Biochemist: The target is uroporphyrin-III C-methyltransferase: MVIQLKRIYEETEEKEGRRVLVDGVWPRGIAKDKAKVDEWARDVAPSKQLRQWFSHDPEKFDEFKEKYKQELEQNTEQAEALDQLKQTVREQNKQVTLVFAAKEETYNHARVLKEILDRQPKDS

The starting nanobody is: EVQLVESGGGLVQPGRSLTLSCAASGFTISNNIAGWYRQAPGKQRELVAAIDRDDIDYADSVKGRFTISRDNAKNSIYLQMNSLRPEDTALYYCAILYYQKTGGHYIILRDYWGQGTQVTVSS

Predicted structure:
């Protein structure tokens, strides 16, 4: 079982498990998002300042990862949200899809979260 | 019991203004995503405007002409519609996405919809 990443605007599939939105802003369309999101990890998202600086620039992605991980350690609300996300992944036996709105599917914060979650200690 | 009651629709000439109101009862509208949707005959329902804390989103077709706002004291949301066009003719719905904080995350419970208020823009 692997943690999946998916844009919220793509068609849902049965194998996605628990769908967790990891954006700080609700994507367009209340009805669409309600129908497809099981859990909203709103507070895990990068700060506004970090998002604006990064702007999904591939050349900044390594530095973005370091800055984002630092935020997640130092900000109480982001840390709490990350801890809850780790718990969700354990409870769902990694049957979790991290959902995001960005058009950039590779160089984004959801990928950083997946790397963190894949490295947490756990049973196989 | 949650109720959403829209008002303020009507028949107006192009270029005029209307204010839609949505009064909520049975919950506090703060800490929820609230919005206005519209459906014209033969078309799919579309988002017009949404508000979530400090974040506001508008459909491109209404940006600059419509303003969504919230009055927590009256437990109400509003849509100020200026420079109305015939293409704005539709049944307008108020909607609220209800969620609840659980631990460090939020759980999406359901959305609520009003019955709609008709806006007709015609000579």
């Amino acid at each position: 079982m692997v943690i999946q990443l998916k844009r919220i605007y793509e068609e849902t599939e049965e194998k996605e498990g628990r769908r967790v939105l990891v954006d700080g802003v609700w994507p367009r369309g209340i009805a669409k998002d309600k129908a497809k999101v099981d859990e909203w990890a709103r507070d895990v998202a990068p700060s506004k300042q970090l998002r604006q600086w990064f702007s999904h620039d591939p050349e900044k992605f390594d530095e973005f990862k370091e800055k984002y991980k630092q935020e997640l350690e130092q900000n109480t609300e982001q840390a709490e949200a990350l801890d809850q996300l780790k718990q969700t992944v354990r409870e769902q036996n990694k049957q979790v899809t991290l959902v995001f709105a960005a058009k950039e599917e590779t160089y984004n914060h959801a990928r950083v979260l997946k790397e963190i979650l894949d490295r947490q200690p756990k049973d196989s | 019991e949650v109720q959403l009651v829209e008002s303020g629709g009507g028949l107006v000439q192009p270029g005029r203004s209307l204010t839609l109101s949505c009064a909520a009862s049975g919950f506090t509208i703060s800490n929820n995503i609230a919005g206005w949707y519209r459906q014209a005959p033969g078309k799919q329902r579309e988002l017009v405007a949404a508000i979530d804390r400090d974040d506001i989103d508008y459909a491109d077709s209404v940006k600059g002409r419509f303003t969504i706002s919230r009055d927590n004291a009256k437990n109400s949301i509003y849509l100020q519609m200026n420079s109305l066009r015939p293409e704005d003719t539709a049944l307008y719905y108020c909607a609220i996405l209800y969620y609840q904080k659980t631990g460090g995350h939020y759980i999406i419970l359901r959305d609520y919809w009003g019955q709609g208020t008709q806006v007709t823009v015609s000579s």

Structural biologist: All the structures and binding outcomes here are computational predictions, not measurements.

Biochemist: Numbering sequentially along each chain, the first mutant has I29V in the binder's CDR1 and G104S in CDR3. What happens?

Structural biologist: I29 has no steady target contact, and G104 only grazes the target's D43, E80, A81 and Q84. The pair is computed to be favorable and becomes the baseline. V29 still makes no steady contact, but S104 rests against target E80, and the backbones of binder T102, S104 and H105 hydrogen-bond to target Q84. Serine may settle the loop against that helix, though neither substitution is tested alone.

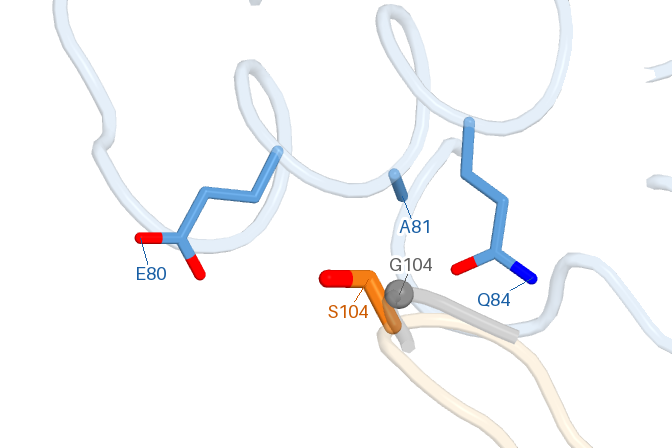
G104S beside target E80, A81 and Q84, with the old side chain gray, the new one orange and target residues blue. Here and below, any dashes link polar atoms that lie close in one sampled model; the description keeps to bonds found in a majority of the models.

Biochemist: What about I107V with I108R, both in CDR3?

Structural biologist: I107 brushes target D38, while I108 packs against target W26, K32 and W40. This mutant is computed to be strongly unfavorable. The binder shifts, V107 remains peripheral, and R108 pairs its backbone with that of target D38. A charged side chain probably suits the tryptophan surface poorly, although the valine may share the blame.

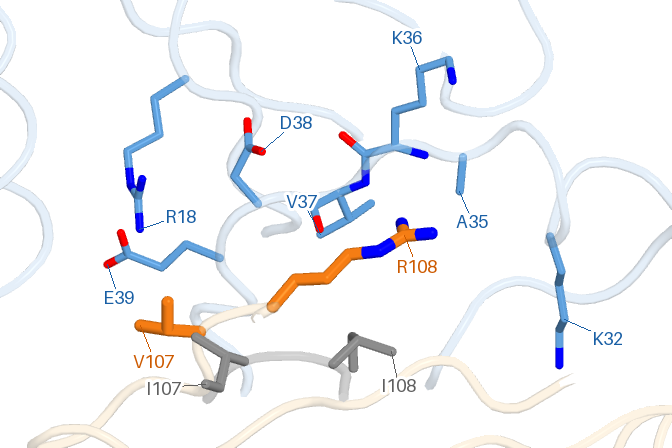
I108R and I107V near target R18, K32, V37, D38 and E39.

Biochemist: And S104N with H105Q, in the same loop?

Structural biologist: S104 meets target E80 and Q84. H105 lies among target E39, A41, A81, Q84 and L85, hydrogen-bonding to E39 and the A81 backbone. The result is computed to be very unfavorable. N104 touches E80 and Q84, and Q105 keeps the E39 bond but loses A41, A81 and L85. A flexible amide may fill this pocket less well than a ring.

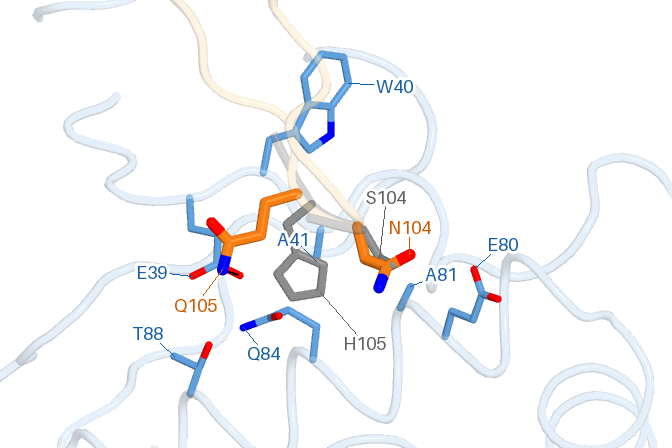
H105Q and S104N among target E39, A41, E80, A81 and Q84.

Biochemist: How does I108L fare?

Structural biologist: Replacing the isoleucine that lies on target W26, K32 and W40 is computed to be about neutral, so the baseline stands. Leucine keeps W26 and K32 and trades W40 for target V37. The patch seems to tolerate another hydrophobic shape of the same size.

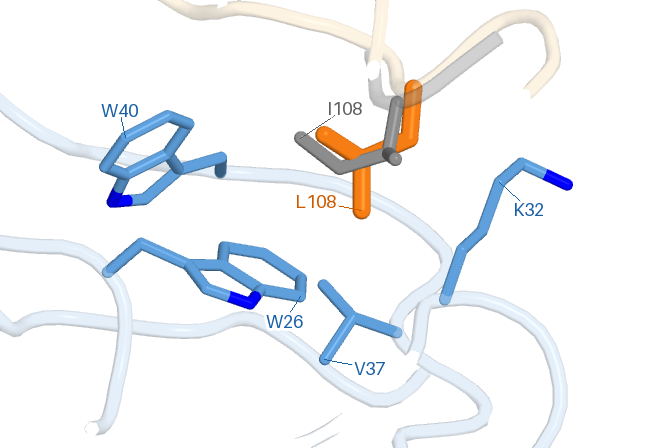
I108L with target W26, K32, V37 and W40.

Biochemist: What do S104K and Y106H do in CDR3?

Structural biologist: S104 sits by target E80 and Q84, while Y106 lies against target W40 and R42 and pairs backbones with W40. Together the substitutions are computed to be highly unfavorable. No reliable pose emerges, so contacts cannot explain why.

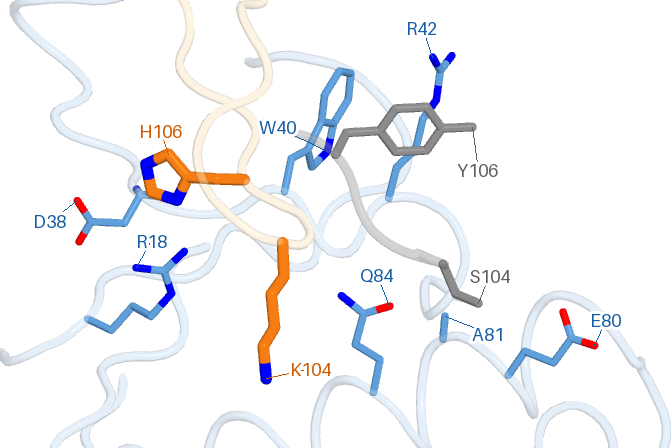
Y106H and S104K overlaid on the baseline pose, near target W40, R42, E80 and Q84.

Biochemist: What about H105A alone?

Structural biologist: The histidine spans from target E39 to the helix bearing A81, Q84 and L85. Its removal is computed to be unfavorable. Alanine touches only E39, the binder shifts, and binder T102 loses its backbone bond to Q84. That suggests the ring helps hold CDR3 in place.

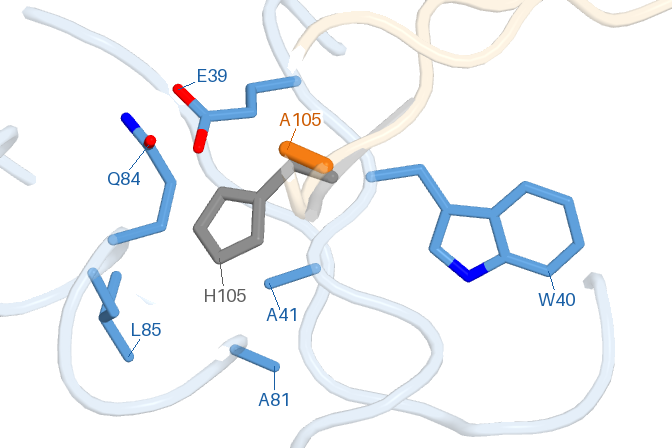
H105A amid target E39, A41, A81, Q84 and L85.

Biochemist: And I33V, in CDR1?

Structural biologist: I33 contacts target W26 and W40. Valine is computed to be favorable and joins the baseline. It retains only W26, but elsewhere binder D55, L97 and S104 gain packing against target V25, K32 and Q84, respectively. Perhaps the smaller side chain lets neighboring loops sit closer.

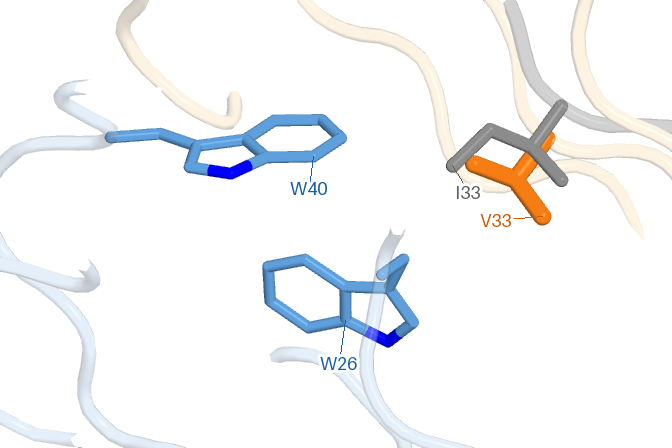
I33V beside target W26 and W40.

Biochemist: Suppose S104G is combined with H105T?

Structural biologist: S104 now leans on target E80 and Q84, and H105 fills the pocket between target E39 and the helix. The combination is computed to be unfavorable. Glycine hardly reaches the helix. Threonine hydrogen-bonds to E39 and the backbone of target W40 but gives up A41, A81 and L85, so those bonds apparently cannot offset the packing lost at both positions.

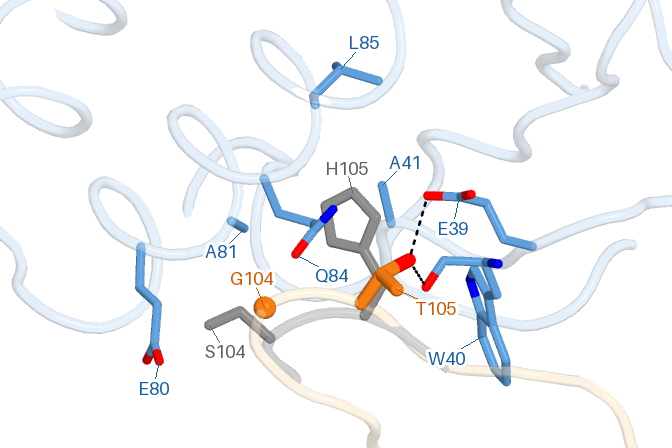
H105T and S104G with target E39, W40, E80, A81 and Q84.

Biochemist: What happens with D57I in CDR2?

Structural biologist: D57 forms a salt bridge with target R28, and the substitution is computed to be unfavorable. Isoleucine touches R28 but cannot pair with its charge, and binder Y58 loses its backbone bond to that arginine. The carboxylate probably helps position R28.

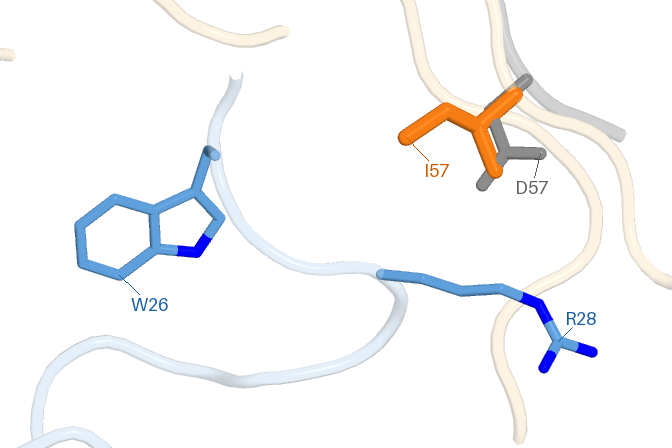
D57I near target W26 and R28.

Biochemist: How about H105R?

Structural biologist: H105 bonds to target E39 and nestles against A81 and L85. Arginine there is computed to be strongly unfavorable. It forms salt bridges with target E39 and E91, yet loses the A81 and L85 contacts and approaches the like charge of target R18. It is probably too long for the pocket.

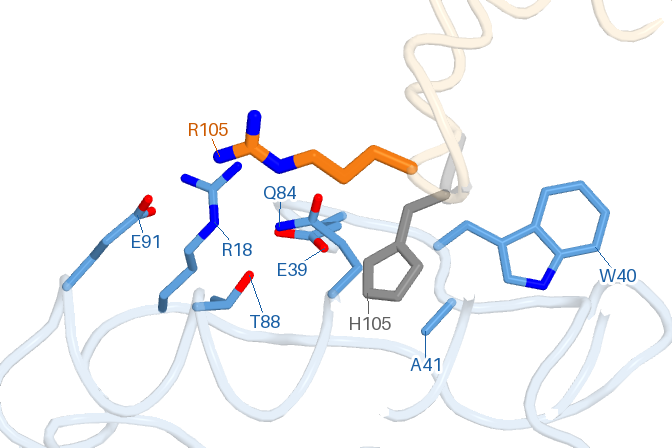
H105R with target R18, E39, Q84 and E91.

Biochemist: And R53A in CDR2 with Y99A in CDR3?

Structural biologist: R53 lies against target R42 despite their like charges, while Y99 hydrogen-bonds to R42 and packs against target W40. This pair is computed to be very unfavorable. Both alanines make only glancing contact. Any relief of repulsion seems outweighed by the lost interactions, though the two effects cannot be separated.

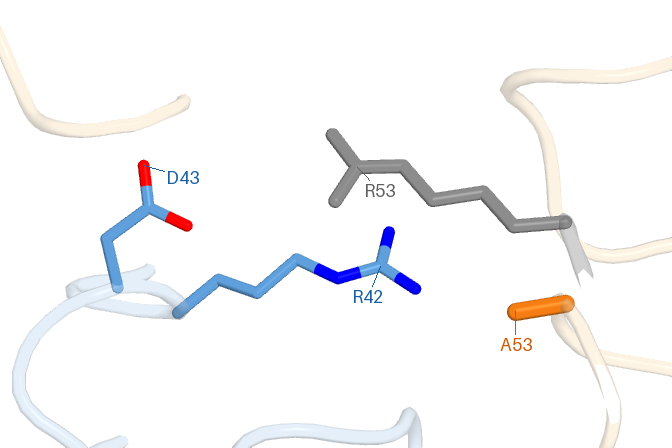
R53A beside target R42 and D43.

Biochemist: What does H105I give?

Structural biologist: It replaces the ring that hydrogen-bonds to target E39 and the A81 backbone, and is computed to be highly unfavorable. Isoleucine touches just target E39 and Q84, with no hydrogen bonds. Hydrophobic bulk evidently does not replace histidine's flat shape and polar nitrogens.

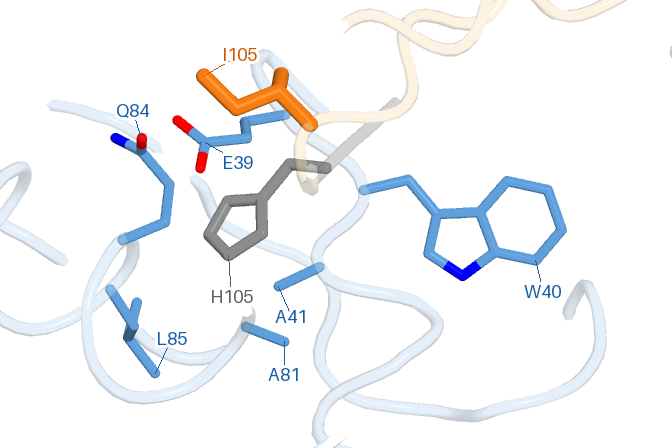
H105I among target E39, A41, A81, Q84 and L85.

Biochemist: What if H105T comes with I108P?

Structural biologist: H105 occupies its pocket by target E39 and A81, and I108 covers target W26, K32 and W40. The mutant is computed to be unfavorable. Threonine again bonds to E39 and the W40 backbone while losing A81. Proline keeps W26 and K32 and swaps W40 for target V37 and E39. Binder T102 and S104 lose their backbone bonds to target Q84, suggesting a looser hold on the helix.

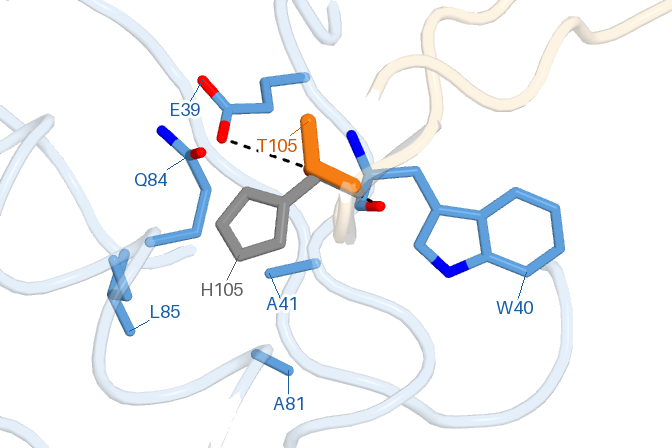
H105T with target E39, W40, A81, Q84 and L85.

Biochemist: And L97F with H105Y, both in CDR3?

Structural biologist: L97 rests on target W26 and K32, and H105 sits between target E39 and the helix. These substitutions are computed to be strongly unfavorable. The binder cannot be placed with confidence, so crowding by the larger rings is only a guess.

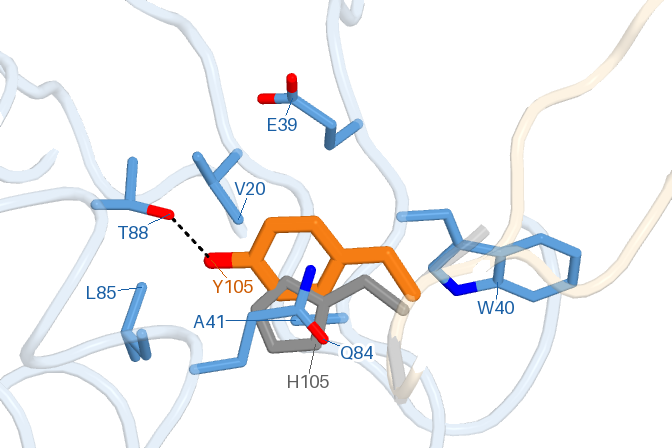
H105Y near target E39, W40, A41, Q84 and L85.

Biochemist: How do D52I in CDR2 and Y106L in CDR3 fare?

Structural biologist: D52 makes a salt bridge with target R42, and Y106 packs against both R42 and target W40. Changing the two is computed to be very unfavorable. I52 reaches target W26 and W40, and L106 keeps the backbone pairing, but neither engages R42, and binder Y99 loses its bond to it too. Leaving that arginine without these partners is the likely cost.

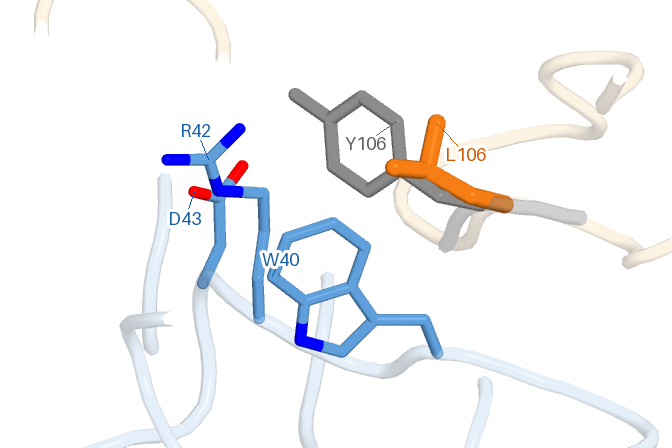
Y106L beside target W40, R42 and D43.

Biochemist: What about N32Q in CDR1 with L109I in CDR3?

Structural biologist: N32 has no consistent contact, and L109 just skims target K32. The pair is computed to be favorable and is carried into the baseline. Neither new residue adds contact itself. Elsewhere, binder V33 reaches target W40, binder D52 bonds to the target's W26 backbone, and binder D111 meets target A31, while binder Y106 loses its W40 packing. The benefit looks indirect, and the contacts do not reveal which substitution supplies it.

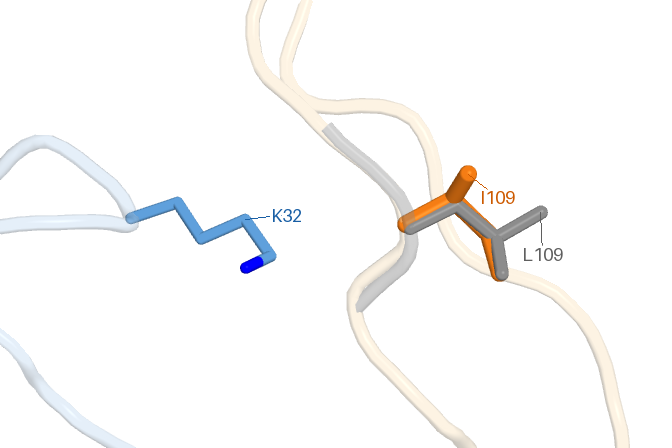
L109I next to target K32.

Biochemist: And L97H with D111I, in CDR3?

Structural biologist: L97 contacts target W26 and K32, while D111 touches target A31 and K32 and hydrogen-bonds to the K32 backbone. This mutant is computed to be highly unfavorable. H97 hydrogen-bonds to W26 but loses K32, which I111 scarcely reaches. Together they probably release that edge of the interface.

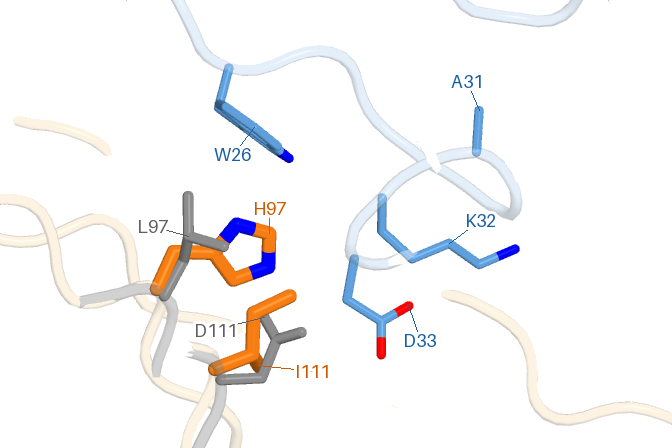
L97H and D111I with target W26, A31, K32 and D33.

Biochemist: Which design comes out best?

Structural biologist: The one carrying I29V, N32Q, I33V, G104S and L109I. It is computed to be far more favorable than the start, with a confidently predicted interface: EVQLVESGGGLVQPGRSLTLSCAASGFTVSNQVAGWYRQAPGKQRELVAAIDRDDIDYADSVKGRFTISRDNAKNSIYLQMNSLRPEDTALYYCAILYYQKTGSHYIIIRDYWGQGTQVTVSS

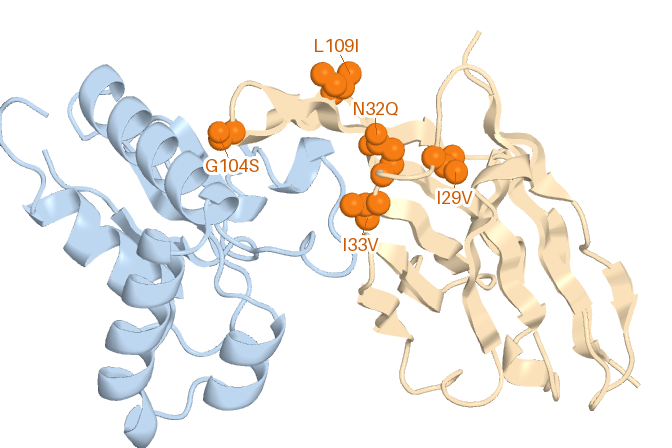
The final complex, with the target pale blue, the binder pale orange and side chains that differ from the start as orange spheres.

Biochemist: So what does this target want from a binder?

Structural biologist: The predictions favor histidine at binder position 105, between target E39 and the helix carrying A81, Q84 and L85, with the neighboring backbone bonded to Q84. They favor modest aliphatic side chains over target W26 and W40: valine at 33, leucine at 97, and isoleucine or leucine at 108. They also favor partners for the target's arginines, with binder D57 facing R28 and binder D52, Y99 and Y106 surrounding R42, while binder D111 holds the backbone of target K32. Several of these preferences rest on paired substitutions.

They argue against replacing binder H105, putting charge at 108, or trading the interface aspartates for hydrophobic residues. The predicted gains come from small, conservative substitutions that leave those central interactions largely intact.